# Fitting a minibinder to a bacterial Pleckstrin homology domain

How can a small helical protein cover exposed hydrophobic side chains while also accommodating the charged and polar groups among them? That is the problem posed by the strands and loops of this site on a bacterial Pleckstrin homology domain-containing protein from Peptostreptococcaceae. All structures and effects on binding described here are inferred by computation, not observed in experiments.

Target sequence: MFGFGKRKSKEVVPVGLKDLNKKEIEIHNLLQEKVKDYLLDDEAVYQEGRLMKTSYFATNKRIITIFAASNKLRGVQVNSYYYSNMVGVKYNEGLSKKLNYDIITIDLKGTIEKLTIQLPAEVTREMYKTISEYISVNNI

Starting binder, 67 residues: SIKEELIEELFEISEEIKDNGEIPIFALEVEIISEEIKKSPDEEEAEEKLQIIIDFLQAILDVAQSQ

Computed backbone of the complex, before any changes:
């Protein structure tokens, strides 16, 4: 994949995976390969993480979420949230010292439903920057 | 039991999140995690995991209610 002026090969360390048990780490690793089946030719993943049974992938075009409850990957649900369909993005710093997780809340065009992402603060901050950058590009 | 009480609290918070316009996938995730934790033989470990998940969902609910 050729570069597009975005930071390349600087992958976010999967801090959220450190808080997961072995099974959830295995599932996310399988989803890192599976998400490639859904990527466009000029699309790259910049940040990723997992909370509960959902893995989140921030790309140069969208947030991809993959819900997967087991390592057999049966019955996964893949959703795409394109930056062009985002009305705005909020960042809330987590108040709990124990959790050290931050929250992104995204309002979407055409629905009252919101996309909420809660991941370790380091990953969440980088995702917020990615989302903010691409929302800005699509509004110009 | 304490575990059962925590599971009930988890489902209640999940419903409140959904009522605040959040994506409803949380209810399915809560159900799956509850079943996994019910199978744990270590009651103290199960209670700790449930409390952590409750803390995650409560933070989401707090954000949703502040908007």

Each variant is made from the current lead, initially the starting binder, and compared with it. Residues belong to the binder unless identified as the target's.

## The binder's loop and the middle of helix 3

P24K replaces a loop proline that only grazes target Glu113. The mutation is predicted to be very harmful and is dropped. No reliable binding pose emerges. With so little contact to lose, the proline may matter because its ring restricts the shape of the loop.

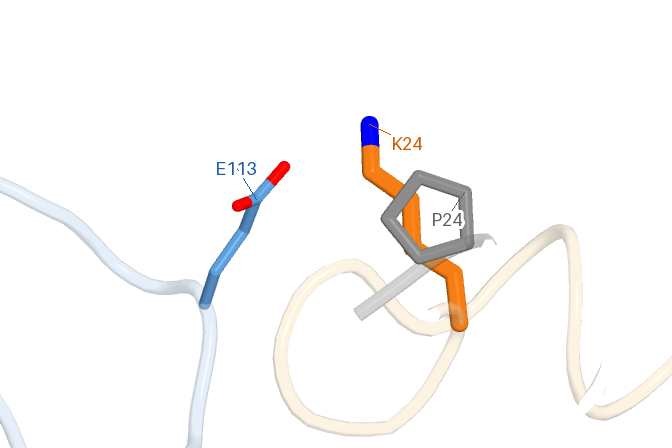
P24K overlaid on the earlier pose, with the old side chain gray, the new one orange and target Glu113 blue. Here and below, any dashes link polar atoms that lie close in one sampled model; the text follows the consensus of the predictions, so the two can differ.

F56L changes a helix 3 phenylalanine that rests against target Leu51, Leu99, Tyr101 and Gln118. The variant is superior by the score and becomes the current lead. Leu56 gives up target Leu51, keeps the other partners and adds a backbone hydrogen bond to target Gln118, while Phe26 now meets target Met52. The smaller hydrophobic side chain may let the helix settle more comfortably.

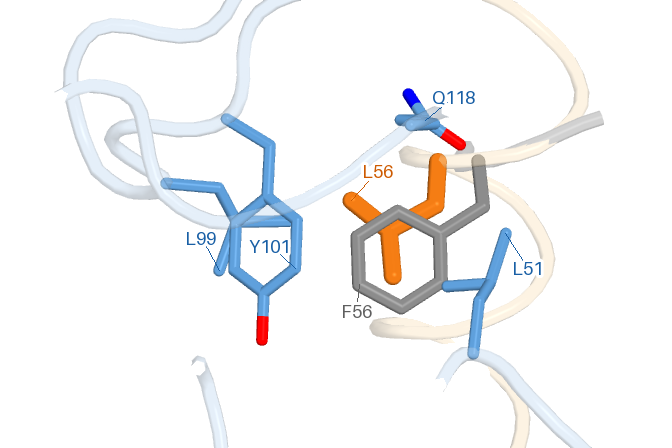
F56L with target Leu51, Leu99, Tyr101 and Gln118.

I23K, E29D and L56K come together. Ile23 lies against target Glu113, Lys114 and Leu115, and Leu56 sits as just described. Glu29, in helix 2, contacts target Met52, Lys53 and Phe67 and hydrogen-bonds to target Thr54 and the backbone of target Lys53. The result is a large predicted loss, so the lead stays. The variant cannot be placed with confidence. Charges at two packing positions and a shortened acid are all plausible causes.

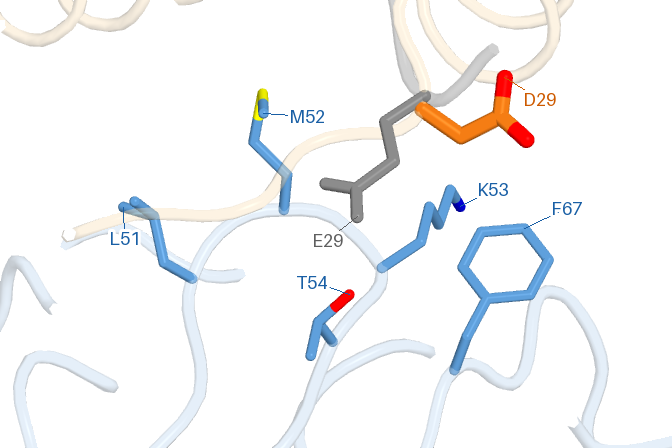
E29D overlaid on the earlier pose, with target Met52, Lys53, Thr54 and Phe67.

E22T, I25P and A59L span the loop and helix 3. Glu22 hydrogen-bonds to target Thr116, Ile25 leans on target Phe67, and Ala59 scarcely reaches target Ile103 and Gln118. The combination is predicted to stabilize the complex, and all three mutations carry forward.

Thr22 now sits against target Thr116 and Leu59 against target Ile103, while Pro25 has no steady contact. Ile23 gains a backbone-to-backbone hydrogen bond with target Thr116, Phe26 reaches target Leu51 and Ile53 reaches target Met52, though Ile32 leaves target Phe67. A stiffer loop and a better-filled gap could both contribute, but neither is tested alone.

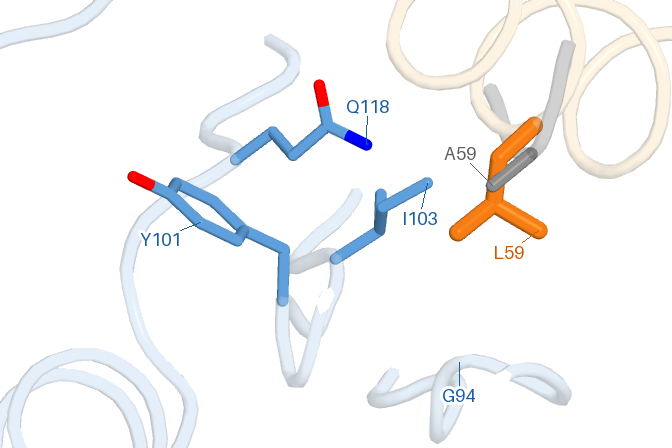
A59L with target Gly94, Tyr101, Ile103 and Gln118.

## The C-terminus and the flank of helix 3

Q67L alters the terminal glutamine, which brushes target Lys90, Asn92, Thr105 and Lys114. This variant is expected to be a much weaker binder and is set aside. It has no dependable pose. Leucine may suit these polar surroundings poorly, although such light contacts hardly explain the size of the effect.

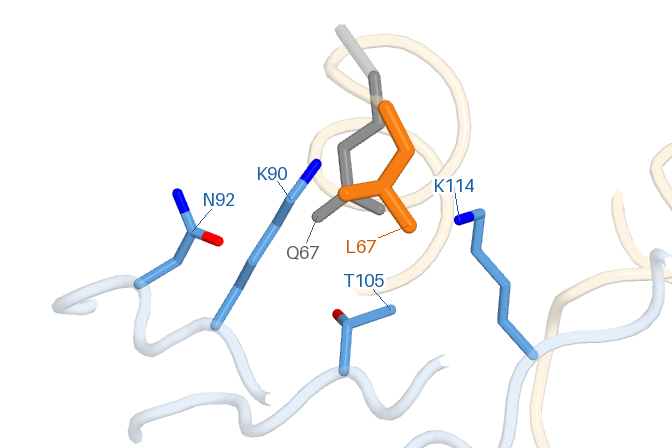
Q67L overlaid on the earlier pose, with target Lys90, Asn92, Thr105 and Lys114.

D55Q swaps an aspartate at the edge of target Leu99 for a neutral amide. By the score it is far inferior, and Asp55 stays. The variant's placement is uncertain. Negative charge might be useful near this lysine-bearing target loop, but the direct contacts offer no explanation.

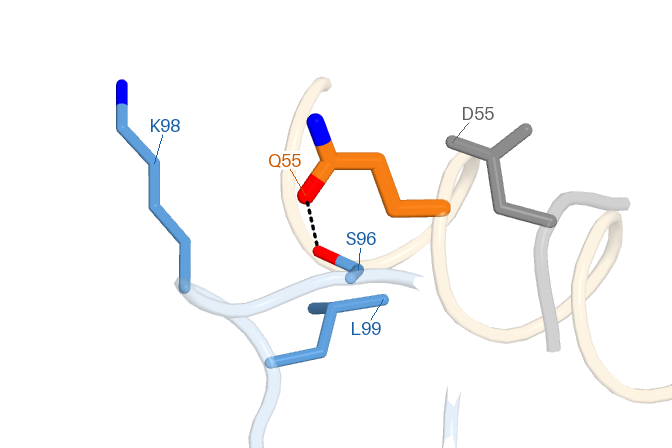
D55Q with target Ser96, Lys98 and Leu99.

## Helix 2 and its surroundings

G21P, P24E and E29M alter the loop and helix 2. Gly21 forms a backbone-to-backbone hydrogen bond with target Lys114, and Pro24 skims target Tyr56 and Thr116. Glu29 retains its packing and hydrogen-bonds to target Lys53 and Thr54. Together the mutations are predicted to destabilize the complex severely, and none is kept. No convincing pose is found. Proline lacks a backbone NH and glycine's flexibility, and methionine cannot reproduce a carboxylate's hydrogen bonds, so several causes are possible.

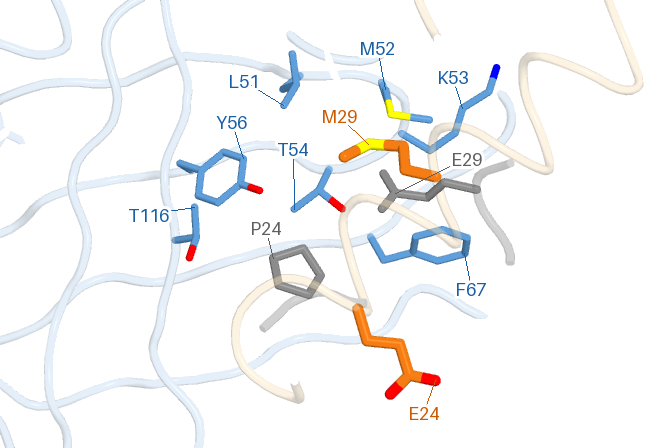
E29M and P24E overlaid on the earlier pose, with target Lys53, Thr54, Tyr56, Phe67 and Thr116.

E29D and Q67F shorten that same glutamate and put a ring at the terminus beside target Lys90, Asn92, Thr105 and Lys114. A large predicted loss leaves the lead unchanged. Again the pose is unresolved. Aspartate may fall short of target Lys53 and Thr54, but a hydrophobic residue at position 67 has already fared badly on its own.

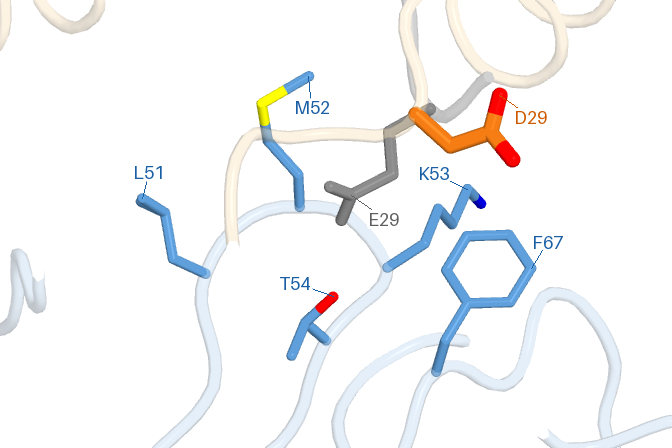
E29D overlaid on the earlier pose, with target Leu51, Met52, Lys53, Thr54 and Phe67.

E36Q neutralizes a glutamate that forms a salt bridge with target Lys53 but also lies near the like-charged target Glu24. The mutation is predicted to be highly harmful and is discarded. Gln36 has no lasting contact, and the binder adopts a different pose. Since the side chain hardly changes size, the salt bridge probably helps position the binder and outweighs the repulsion.

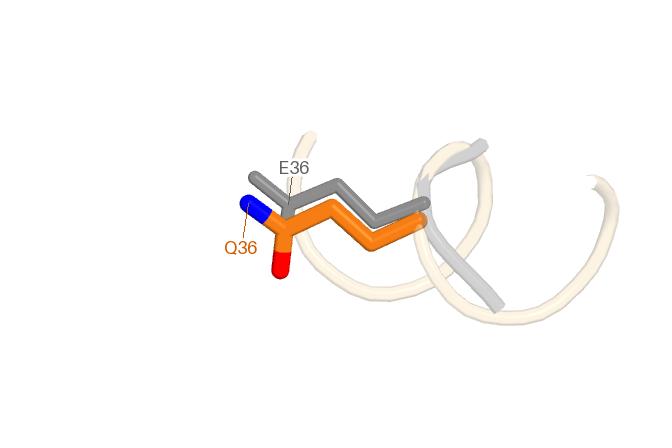
E36Q, with the earlier binder overlaid on the variant's pose.

L28Q and I52F change a leucine resting on target Phe67 and a helix 3 isoleucine resting on target Leu99. This variant is expected to be a stronger binder and takes over as the current lead. Gln28 still contacts target Phe67, and Ile32 regains it. Phe52 spreads across target Asp19, Leu99 and Tyr101. The ring's broader coverage is a plausible reason, although Gln28 may share the credit.

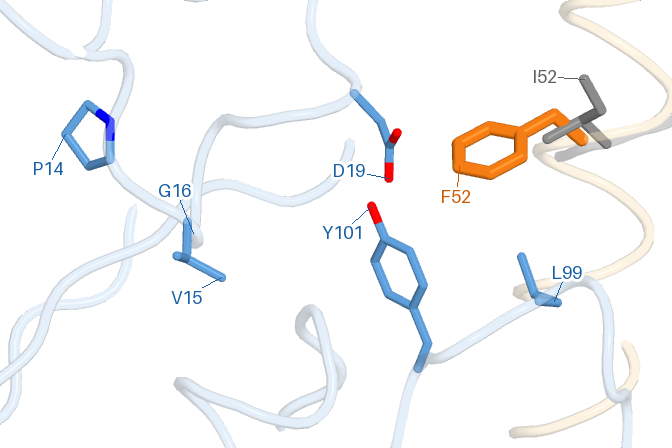
I52F with target Asp19, Leu99 and Tyr101.

S34K lengthens a helix 2 residue that has no persistent target contact. It is far inferior by the score, so Ser34 remains. Lys34 finds no partner either, yet Ile23 loses its backbone bond to target Thr116, Leu57 leaves target Met52, and Gln67 leaves target Thr105. The effect appears indirect, with no local contact to account for it.

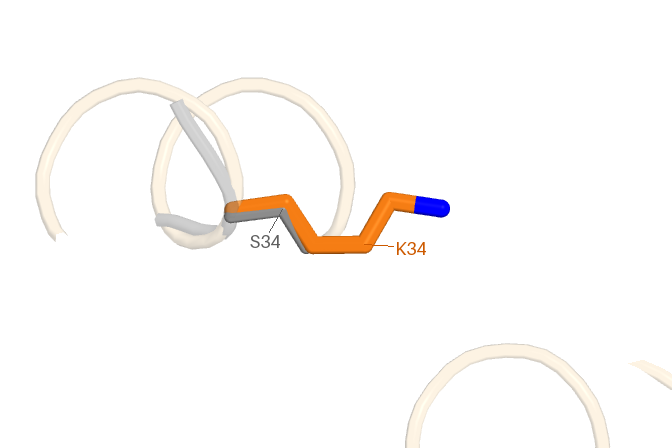
Close-up of S34K.

## Across the face of helices 2 and 3

K39E, E43S and I60T combine two positions lacking steady target contacts with an isoleucine nestled against target Ile103, Thr116 and Gln118. The set is predicted to destabilize the complex greatly and is not retained. Thr60 hydrogen-bonds to target Gln118 but loses the packing. Ile23 loses its bond to target Thr116 and Phe26 leaves target Leu51, although Lys49 gains a salt bridge with target Glu24 and Glu36 no longer lies near that acid. The new polar contacts apparently cannot repay what is lost.

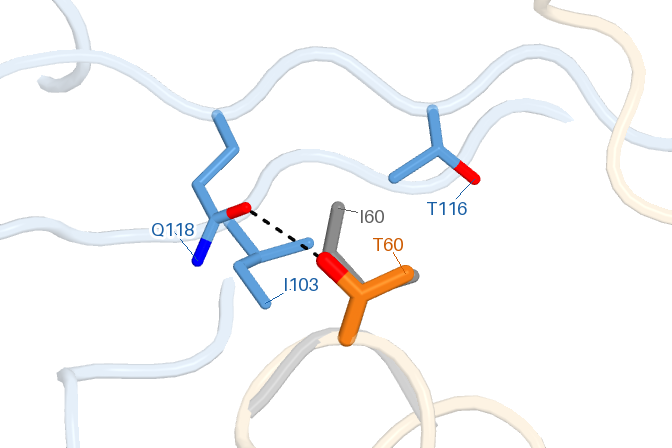
I60T with target Ile103, Thr116 and Gln118.

I33M, E36P and K49M involve both helices. Ile33 touches target Met52 and Lys53, Glu36 now pairs with target Lys23 and Lys53, and Lys49 grazes target Asn21. The predicted loss is large, and the lead holds. The pose changes, with none of the new residues steadily engaging the target. Proline removes the charge and may distort helix 2, an explanation consistent with E36Q but not isolated here.

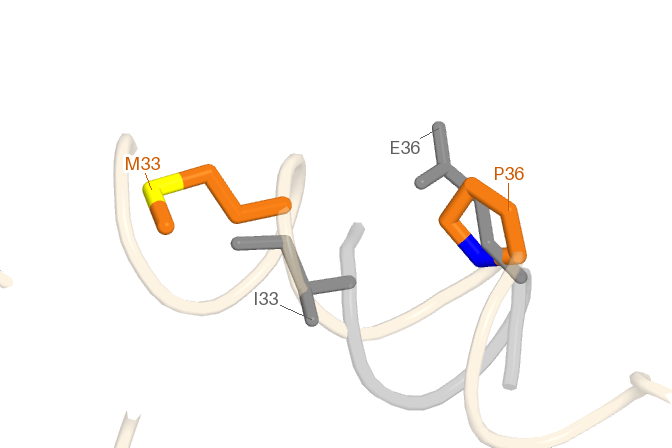
E36P and I33M, with the earlier binder overlaid on the variant's pose.

F52L, L59V and Q67T shrink three side chains. Phe52 covers target Asp19, Leu99 and Tyr101, Leu59 meets target Ile103, and Gln67 meets target Thr105. A much weaker binder is expected, so the variant is dropped. Leu52 reaches only target Leu99, Val59 keeps target Ile103, Thr67 disengages, and Phe26 loses target Leu51. Reduced coverage overall is the likely cost.

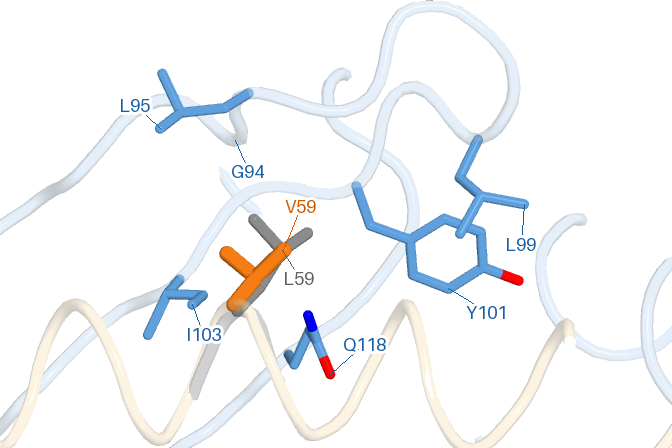
L59V with target Leu95, Leu99, Tyr101 and Ile103.

F26W and I60T enlarge the loop's ring on target Leu51 and Met52 and replace the isoleucine on target Ile103, Thr116 and Gln118. The pair is predicted to be very harmful and is left behind. Trp26 adds target Gln118, while Thr60 again trades packing for a hydrogen bond. Thr22 and Ile23 lose their links to target Thr116, and Gln28 leaves target Phe67. Both Thr60 variants fare badly, suggesting a preference for hydrophobic bulk there, though neither tests it alone.

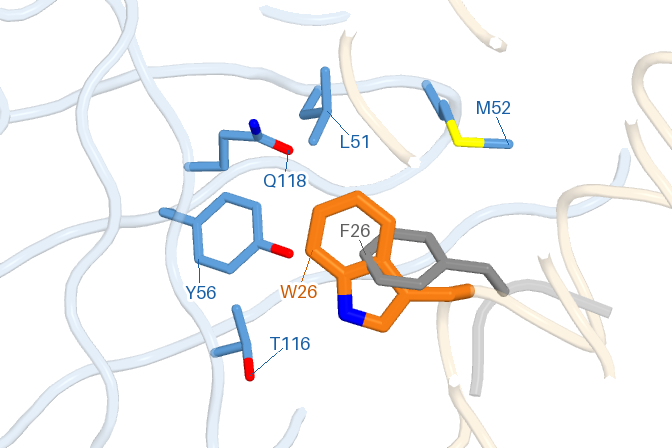
F26W with target Leu51, Met52, Tyr56, Thr116 and Gln118.

E36D and L59E shorten the acid paired with target Lys23 and Lys53 and replace the leucine on target Ile103. The combination is predicted to be harmless but brings no clear gain, so the lead stays. Asp36 keeps only the salt bridge to target Lys53. Glu59 lies against target Gly94 and hydrogen-bonds to the backbone of target Leu95 and Ser96, while Ile60 loses target Ile103. Charge may matter more than length at position 36, and polar bonds may replace packing at 59, although opposing effects could also cancel.

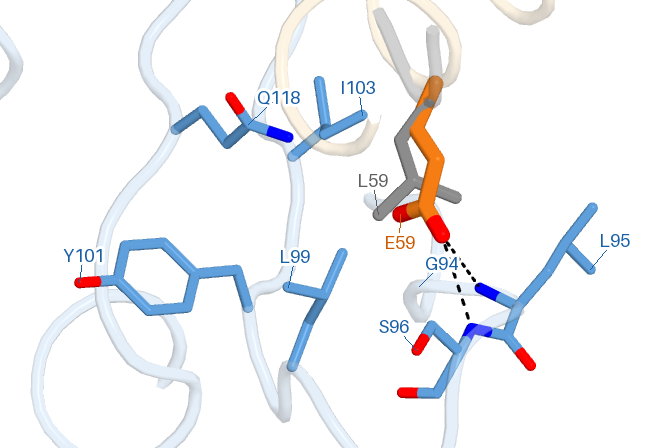
L59E with target Gly94, Leu95, Ser96 and Ile103.

F26W and I37V alter the ring on target Leu51 and Met52 and a helix 2 isoleucine with no steady target partner. The variant is inferior by the score and is not adopted. Trp26 touches only target Met52, and Val37 stays unengaged. Ile23 loses its bond to target Thr116, and Leu57 and Gln67 leave target Met52 and Thr105, respectively. Tryptophan may displace the loop, but an effect of valine on the binder's own packing cannot be excluded.

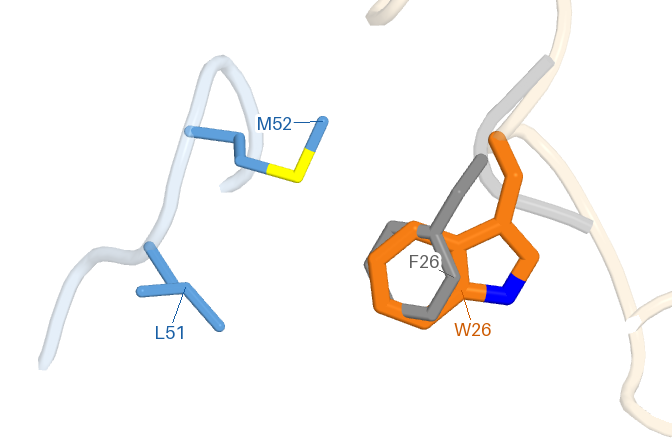
F26W with target Leu51 and Met52.

K49E reverses the charge of a helix 3 lysine that lightly touches target Asn21. Predicted binding is essentially unchanged, and Lys49 is kept. Glu49 makes no consistent contact, suggesting that charge matters little at this peripheral position.

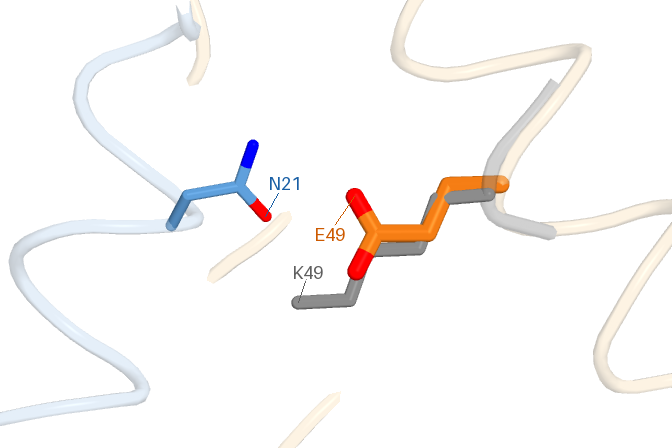
K49E with target Asn21.

## The whole interface

The best design carries E22T, I25P, L28Q, I52F, F56L and A59L. It is far superior to the start by the score, and its interface is predicted with confidence.

Final sequence: SIKEELIEELFEISEEIKDNGTIPPFAQEVEIISEEIKKSPDEEEAEEKLQFIIDLLQLILDVAQSQ

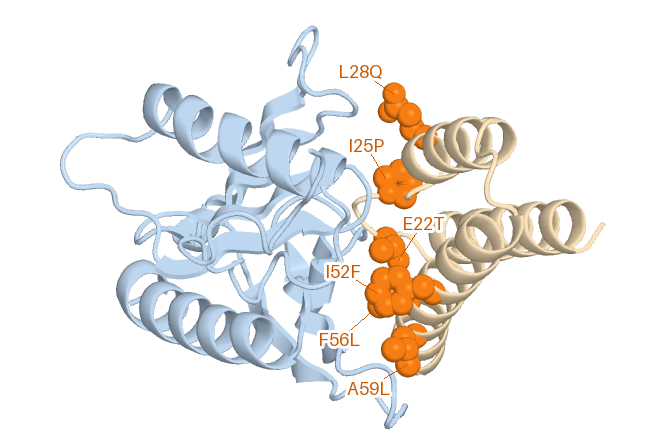
The final complex, with the target pale blue, the binder pale orange and side chains that differ from the start as orange spheres.

The predictions favor a loop that pairs its backbone with target Lys114 and Thr116 through Gly21 and Ile23, with Pro24 retained and Phe26 over target Leu51 and Met52. On helix 2, they favor Glu29 hydrogen-bonded to target Lys53 and Thr54, hydrophobic Ile32 and Ile33 alongside, and an acid at position 36 facing target Lys53. On helix 3, the favored arrangement has an aromatic ring at 52 and leucine at 56 over target Leu99 and Tyr101, with Leu59, Ile60 and Val63 around target Ile103. Position 49 tolerates glutamate, as does 59 when accompanied by Asp36.

Single mutations argue against lysine at 24 or 34, glutamine in place of the acid at 36 or 55, and leucine at 67. Less certainly, since the evidence comes from combinations, the predictions also disfavor replacing Glu29, placing lysine at 23 or 56, enlarging Phe26, shrinking Phe52 or making position 60 polar.